Biochemist: The target is a protein containing an Activator of Hsp90 ATPase homologue 1/2-like C-terminal domain, and the binder is an 81-residue minibinder.

The target sequence, which may cover just one domain, is: MSHDAHFTHAHMVRFDRPLAATPKKVWAVLTDFTRLPGWYGGDSGLEGGEGGVVRLMGGHIRGTVTHWQPPRKLSYSWNVFGTNDERSPYPESYLTLELSPQGDGTMLALTHLPVLEPFEKVNAMGWHTFLDMVEAAVTGAPVEPREVYMKRNAERYGVDLNNMPR

The starting binder is: MSLKDIIPYIMMFFDAEDLAQLSKDPKHSSEELDELKAEAEEVASEIFSKVTVDGERKTFEVTMFLMKDGNTIVDVEELEN

Predicted structure:
């Protein structure tokens, strides 16, 4: 066996989502502590600025803001916690949200990296659902019950609780 | 990687309302779950405390069964607070 490096690949989930709202409006939905629960779920908050605390979904997700450039770019780390406040053995990942003006609206680019290959469909379903709810919030479209979005996106990506990744 | 380590990654996208809905419409009776437990290659569970948009805290036990044919089965039970 060679002792030299081997080049390989990492998995990520990427969305490029046009939104009919200004970057400032989109930024507010993505970062305002009064708005986060509406799309991430209850007990979700974020302290702005690099080094700010990120605590989402009742503490199931915890991280730190690693990049803060309003209204253009936000990144934070993503750590999964389970029972008894124990951190998952899976590696820390990073969520990046970038907003570019596009006409009178915004192009939102979302990147979550690394994503473990067995979980790529679940990640796609989850982020698509969150982005559907963000879009409804920024455009004033009627907001459906979350389960409507989740059920549709589970079907879109082929996610089934009876055939989950291992 | 064990099922215990996998469950949090799968369930991070499910909020309190999603889990409550799953717990109200179980796919298996308690007798069927006992049979699954005896036959599964691996069984694991995790407890999740989630908060609704309205601020109500709910607690769930999520159990995953890895069957010998490679299929997984998930059961969600809402626990009393």
């Amino acid at each position: 066996m060679s002792h030299d490096a081997h080049f390989t690949h990492a998995h990520m989930v990427r969305f490029d989502r046009p939104l009919a709202a200004t970057p400032k409006k989109v930024w507010a939905v993505l970062t305002d502590f009064t708005r986060l629960p509406g799309w991430y779920g209850g007990d979700s908050g974020l302290e702005g600025g690099e080094g700010g605390v990120v605590r989402l979904m009742g503490g199931h997700i915890r991280g730190t803001v690693t990049h803060w450039q309003p209204p253009r770019k936000l990144s934070y780390s993503w750590n999964v916690f389970g029972t008894n406040d124990e951190r998952s053995p899976y590696p820390e990942s990073y969520l990046t949200l970038e907003l570019s003006p596009q006409g009178d609206g915004t192009m939102l680019a979302l990147t979550h990296l690394p994503v473990l290959e067995p979980f790529e469909k679940v990640n796609a379903m989850g982020w698509h659902t969150f982005l559907d709810m963000v879009e409804a919030a920024v455009t004033g479209a009627p907001v459906e019950p979350r389960e409507v979005y989740m059920k549709r996106n589970a079907e879109r990506y082929g996610v089934d609780l009876n055939n989950m990744p291992r | 990687m064990s099922l215990k380590d996998i469950i949090p990654y799968i369930m991070m996208f499910f909020d309190a309302e999603d889990l409550a809905q799953l717990s109200k419409d179980p796919k298996h009776s308690s007798e069927e779950l006992d049979e699954l437990k005896a036959e599964a290659e691996e069984v694991a569970s995790e407890i999740f405390s989630k908060v609704t948009v309205d601020g109500e805290r709910k607690t769930f036990e999520v159990t995953m069964f890895l069957m010998k044919d490679g299929n997984t089965i998930v059961d969600v039970e809402e626990l009393e607070n």

What is the site like?

Structural biologist: It takes in the target's strand residues His60, Trp78 and Val80, a helical stretch from Val122 to Phe130, and Arg146 and Met150, also helical. Target loops contribute Tyr90, Phe119 and the run from Leu161 to Arg166. All the structures and binding changes here are computed predictions, not measurements.

Biochemist: Each step edits the best design so far, the parent. Binder Asp5, in the first helix, rests against target Pro89. What does Asp5Pro do to the strength of the complex?

Structural biologist: It is predicted to weaken it greatly, and the variant cannot be placed on the target with confidence. Proline has no backbone amide hydrogen and restricts the chain's geometry, so it may distort the start of this helix. Asp5 stays.

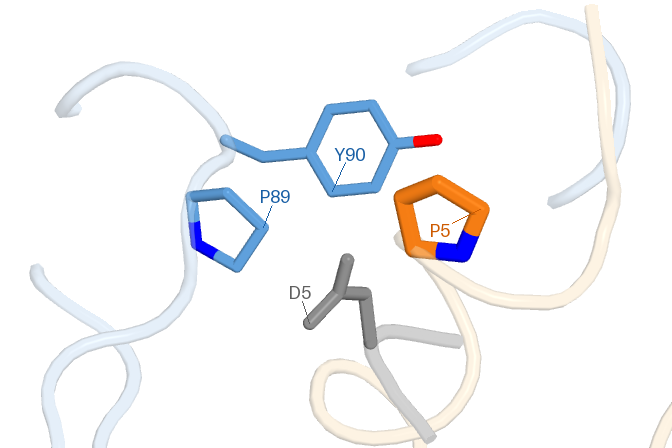
Asp5Pro beside target Pro89 and Tyr90, with the old side chain gray, the new one orange and target residues blue. Only one of the repeated predictions is pictured each time, with dashes for its possible hydrogen bonds; the discussion ignores those that don't recur across predictions.

Biochemist: Binder Phe13, in the same helix, nestles among target Val122, Asn123, Gly126, Trp127 and Phe130, and its backbone hydrogen-bonds to Arg146. With Phe13Leu, would the complex be more or less stable?

Structural biologist: Far less stable, by prediction, and again no reliable pose emerges. Leucine is hydrophobic too, but smaller and branched, so it probably cannot fill the space that the flat ring occupies. Phe13 is kept.

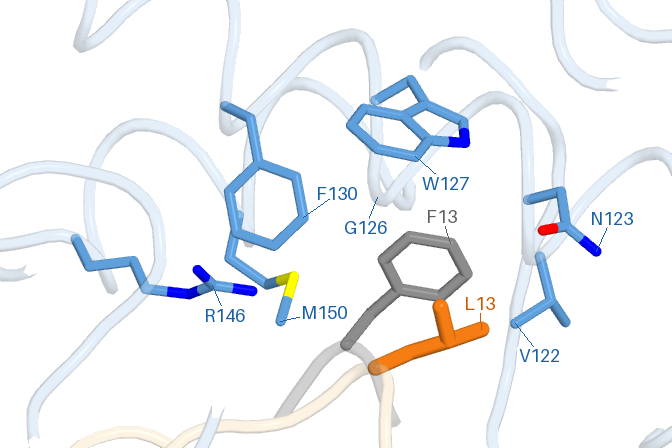
Phe13Leu among target Val122, Asn123, Gly126, Trp127, Phe130 and Arg146.

Biochemist: Binder Ile6, also in the first helix, lies against target Phe119 and Arg166. Would Ile6Ser bind any differently from the parent?

Structural biologist: Yes, it is predicted to bind more strongly. Ser6 still meets Phe119 but leaves Arg166 in this model, while binder Val74 gains contact with target Met164. A small polar residue may let the binder settle more comfortably against these loops. Ile6Ser joins the parent.

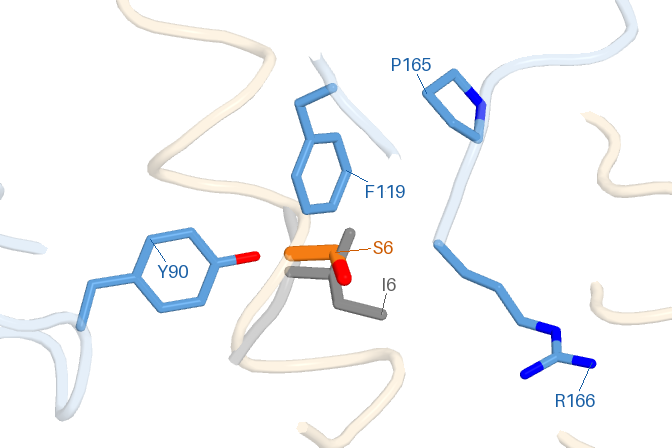
Ile6Ser with target Tyr90, Phe119, Pro165 and Arg166.

Biochemist: Further along that helix, binder Met11 only grazes target His60. How does Met11Gln affect the thermodynamic favourability of binding?

Structural biologist: The predicted favourability drops sharply, and the binder shifts on the target. Gln11 just brushes target Val80. Binder Pro8, Ile10 and Met12 lose contact with target Gly82, Met164 and His60 respectively, and new contacts appear at target His112, Leu116 and Phe119. Since methionine hardly touched the target, I suspect it helps position the helix in a way that polar glutamine cannot. The edit is dropped.

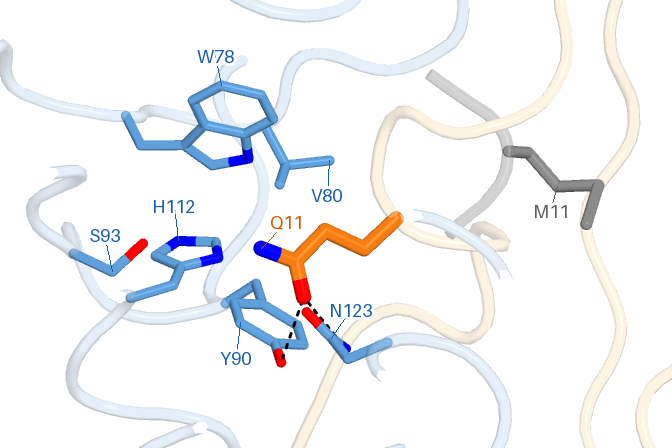
Met11Gln, with the old binder superimposed on the new pose, near target Trp78, Val80, Tyr90 and His112.

Biochemist: Its neighbour, binder Met12, sits against target His60, Ile61 and Trp78. What does Met12Gln do to the strength of the complex?

Structural biologist: It strengthens the modelled complex. Gln12 hydrogen-bonds to target Trp78 and contacts Val80. Binder Tyr9 also reaches target Leu116, although binder Glu46 loses a hydrogen bond to the backbone of target Thr83. Glutamine has about methionine's reach, and here its amide finds a polar partner, which likely explains the gain. Met12Gln is carried forward with Ile6Ser.

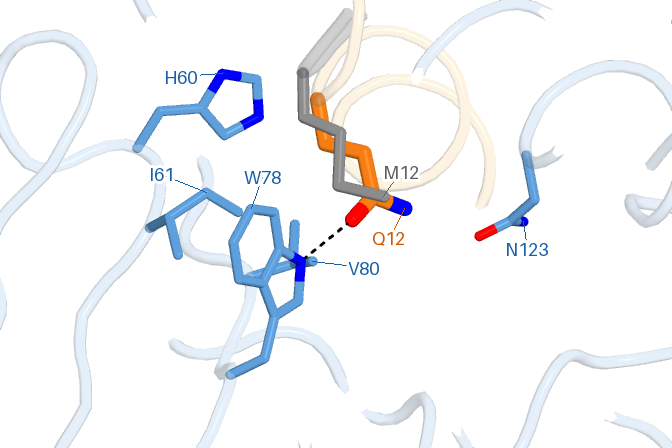
Met12Gln with target His60, Ile61, Trp78, Val80 and Asn123.

Biochemist: Binder Asp15, in the loop after the first helix, touches target Arg146 and forms a salt bridge with it. If Asp15Thr went in, would the complex be more or less stable?

Structural biologist: More stable, the prediction says. Thr15 stays against Arg146 and replaces the salt bridge with a hydrogen bond, while binder Ile10 loses contact with target Met164. Binder Asp18 already pairs with that arginine, so a second negative charge may be less useful than a neutral partner that is easier to remove from water. Asp15Thr enters the parent too.

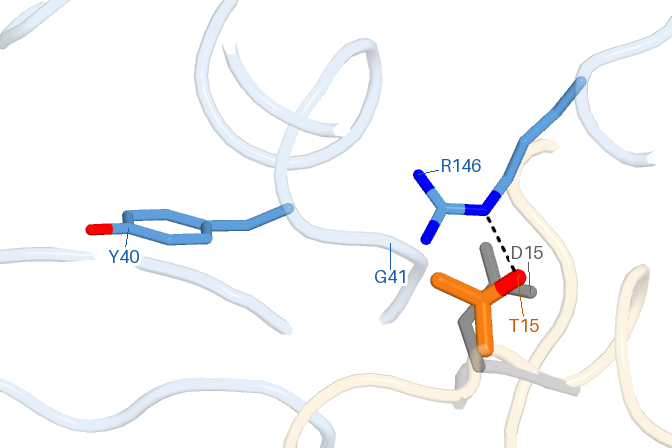
Asp15Thr with target Tyr40, Gly41 and Arg146.

Biochemist: On the binder's third strand, Ile73 leans on target Asn162. Would Ile73Glu change how it binds?

Structural biologist: Yes, binding is expected to be weaker. Glu73 scarcely reaches Asn162, and binder Asn71 loses its hydrogen bond to that residue's backbone. Other contacts come and go, including a new hydrogen bond from binder Thr72 to the backbone of target Met164. Isoleucine's beta-branched side chain suits a strand and may hold this one against the target loop better than glutamate does. Ile73 remains.

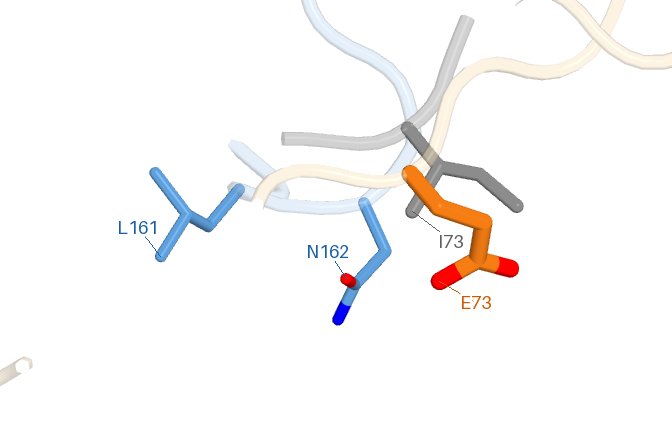
Ile73Glu beside target Leu161 and Asn162.

Biochemist: Back in the first helix, binder Ile10 contacts target Phe119 and Pro165. Does Ile10Gly make binding more or less favourable?

Structural biologist: Predicted binding is essentially unaffected. Gly10 makes only glancing contact with target Phe119, Val122 and Met164. Some contacts elsewhere go, but binder Met11 picks up target Met164 and binder Phe14 picks up target Leu161, so neighbours may make up for the missing side chain. With no gain, the parent stands.

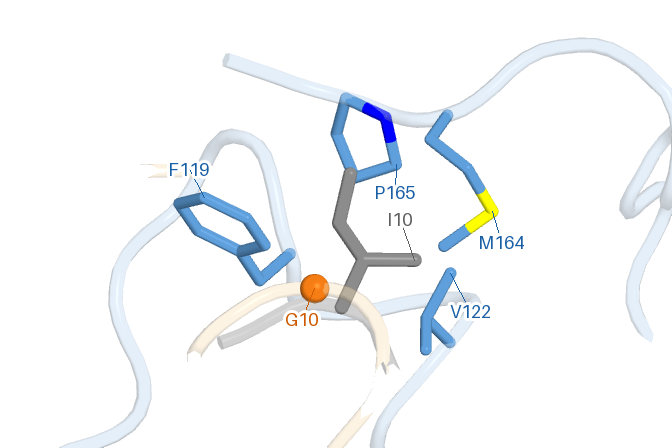
Ile10Gly with target Phe119, Val122, Met164 and Pro165.

Biochemist: Binder Pro8, in that helix, touches target Gly82, and its backbone hydrogen-bonds to target His60. What does Pro8Gly do to the strength of the complex?

Structural biologist: Nothing notable in the prediction. Gly8 gives up Gly82 but keeps the bond to His60, and binder Tyr9 trades contact with target Leu116 for a hydrogen bond to Asn123. The backbone interaction needs no proline ring, which may explain the tolerance. The edit is not adopted.

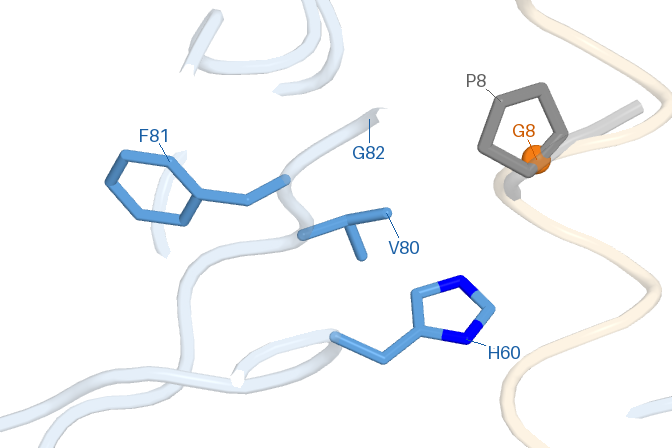
Pro8Gly with target His60, Val80, Phe81 and Gly82.

Biochemist: And with Pro8Leu, replacing that same proline beside target His60 and Gly82, would the complex be more or less stable?

Structural biologist: About equally stable, as modelled. Leu8 keeps both interactions and adds target Val80, but binder Tyr9 and Gln12 lose their contacts with Val80. Proline, glycine and leucine fare alike and all retain the backbone bond, suggesting that the side chain matters little here. Pro8 stays.

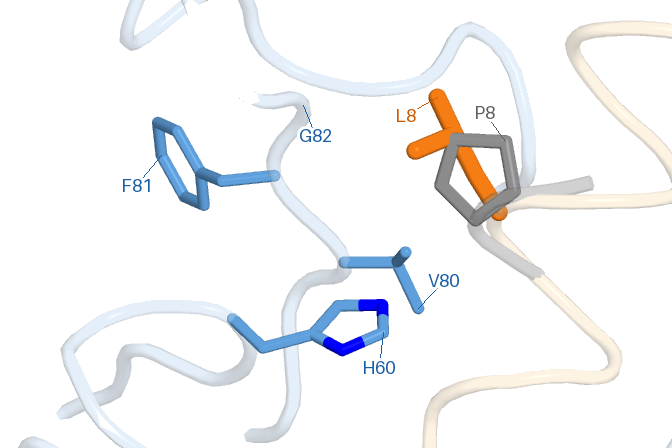
Pro8Leu with target His60, Val80, Phe81 and Gly82.

Biochemist: Binder Phe48, on the first strand, also lies against target His60. Would Phe48Ser bind any differently from the parent?

Structural biologist: No, computed binding is much the same, even though Ser48 has no consistent contact with the target. The ring probably adds little, perhaps because binder Pro8 and Lys50 also engage His60. The parent is unchanged.

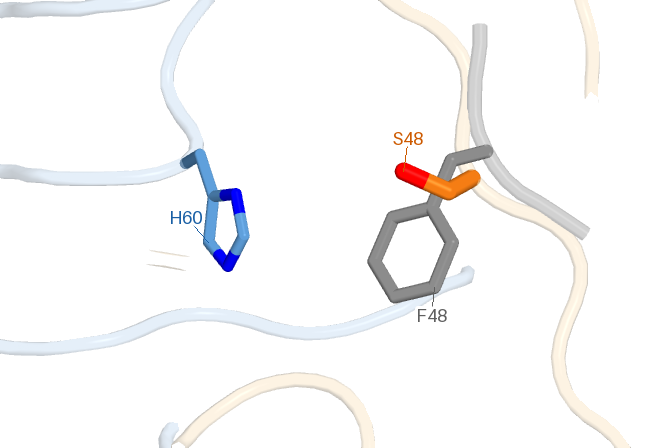
Phe48Ser beside target His60.

Biochemist: Binder Gly70, in the third strand, only skims target Arg166. How is the favourability of binding affected by Gly70Asp?

Structural biologist: It is predicted to fall steeply. An acid near an arginine might look attractive, but the variant has no dependable pose, so contacts cannot explain the result. Glycine can adopt backbone angles that are costly for other residues, and the fold may need that freedom, or simply the room. Gly70 is retained.

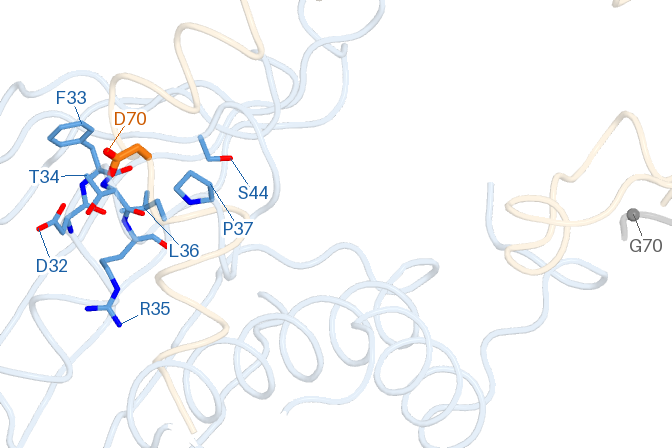
Gly70Asp, with the variant superimposed on the parent's pose, shown with target Asp32 through Pro37 and Ser44.

Biochemist: Next along the strand, binder Asn71 hydrogen-bonds to the backbone of target Asn162. What does Asn71Arg do to the strength of the complex?

Structural biologist: Its predicted strength hardly moves. Arg71 loses that bond and only lightly touches target Asn162 and Asn163. Binder Ile10 regains target Met164, while other contacts lapse, including that of binder Val74 with target Leu161. The asparagine's bond seems dispensable, so its loss alone probably does not account for Ile73Glu. The parent keeps Asn71.

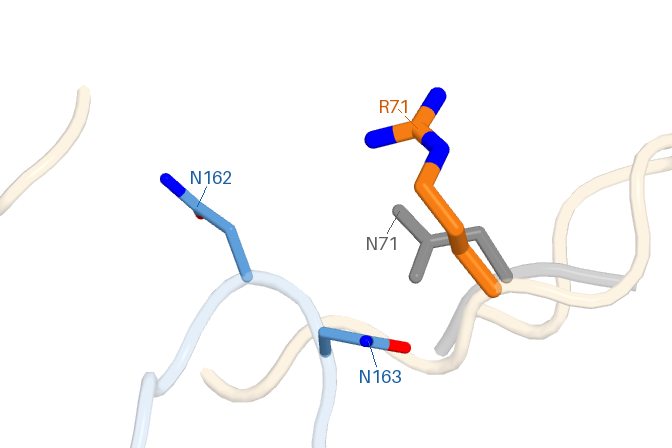
Asn71Arg beside target Asn162 and Asn163.

Biochemist: Binder Asp18, in the second helix, contacts target Met150 and Arg146, making a salt bridge to the arginine. Would Asp18Asn leave the complex more or less stable?

Structural biologist: Less stable, according to the prediction. Asn18 keeps Met150 but lets go of Arg146, and binder Thr15 loses its hydrogen bond to that arginine too. Asparagine is nearly the same size as aspartate, which points to the charge. With threonine at position 15, this carboxylate may be what holds the arginine in place. Asp18 stays.

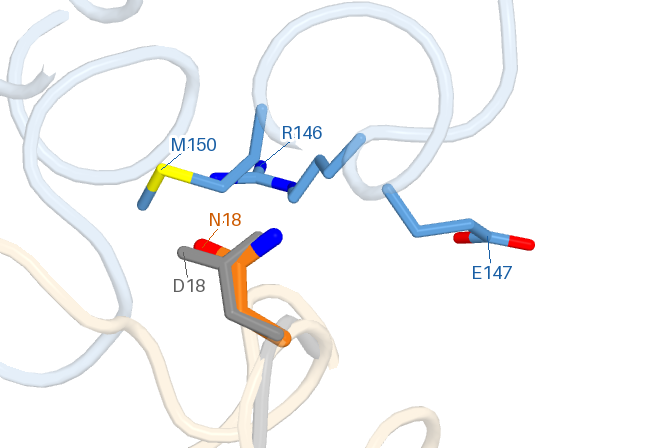
Asp18Asn with target Arg146, Glu147 and Met150.

Biochemist: Met1, in the binder's N-terminal loop, rests on target Pro89 and Tyr90. Would Met1Val make any difference to binding?

Structural biologist: Essentially none is predicted. Val1 touches the same residues. Binder Ser6 goes from hydrogen-bonding with target Tyr90 to simply lying against it, and binder Thr15 gains target Gly41. A shorter hydrophobic side chain apparently serves just as well, and the edit is not taken up.

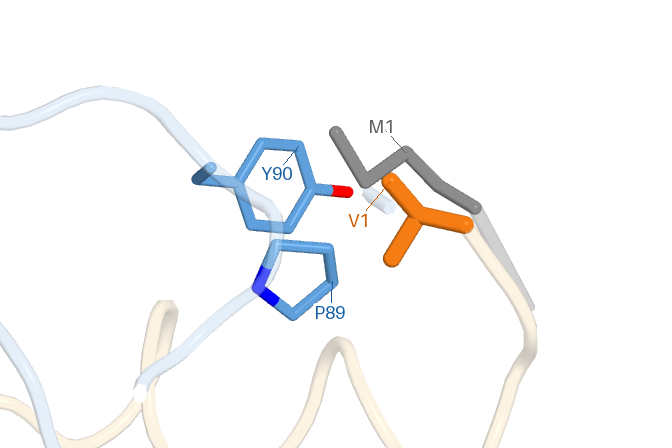
Met1Val beside target Pro89 and Tyr90.

Biochemist: Which design comes out best overall?

Structural biologist: The one carrying Ile6Ser, Met12Gln and Asp15Thr. It is predicted to bind far better than the starting binder, and its interface is modelled with confidence.

Its sequence is: MSLKDSIPYIMQFFTAEDLAQLSKDPKHSSEELDELKAEAEEVASEIFSKVTVDGERKTFEVTMFLMKDGNTIVDVEELEN

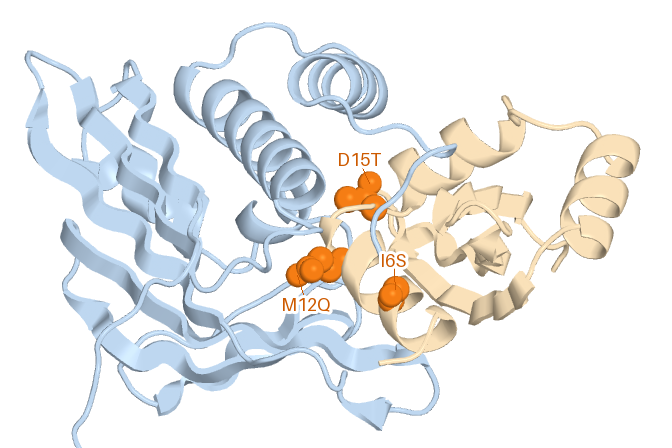
The whole final complex, with the target pale blue, the binder pale orange and the side chains that differ from the start as orange spheres.

Biochemist: So what does this target want from a binder?

Structural biologist: The predictions favour an interface built around the binder's first helix, with the aromatic ring of Phe13 seated among target Val122, Gly126, Trp127 and Phe130. They prefer small, polar serine to isoleucine at binder position 6, where it hydrogen-bonds to target Tyr90 in the final model, and glutamine at 12 to partner target Trp78. Around target Arg146, they favour a neutral hydrogen-bonding threonine at binder position 15 and a charged aspartate at 18.

The binder's third strand lies along the target loop from Leu161 to Met164, making backbone hydrogen bonds through binder Thr72 and Val74. Binder Tyr9 fits among target Val80, Tyr90, Leu116 and Phe119. No edit tests those binder residues directly.

The changes to avoid in the binder, on these predictions, are proline at 5, glutamine at 11, leucine at 13 and aspartate at 70, and less severely asparagine at 18 and glutamate at 73. Positions 1, 8, 10, 48 and 71 tolerate the replacements tried, taken singly. Contact alone is therefore a poor guide: binder Phe48 can lose its ring with little predicted effect, while Met11 and Gly70 hardly meet the target and still appear worth preserving.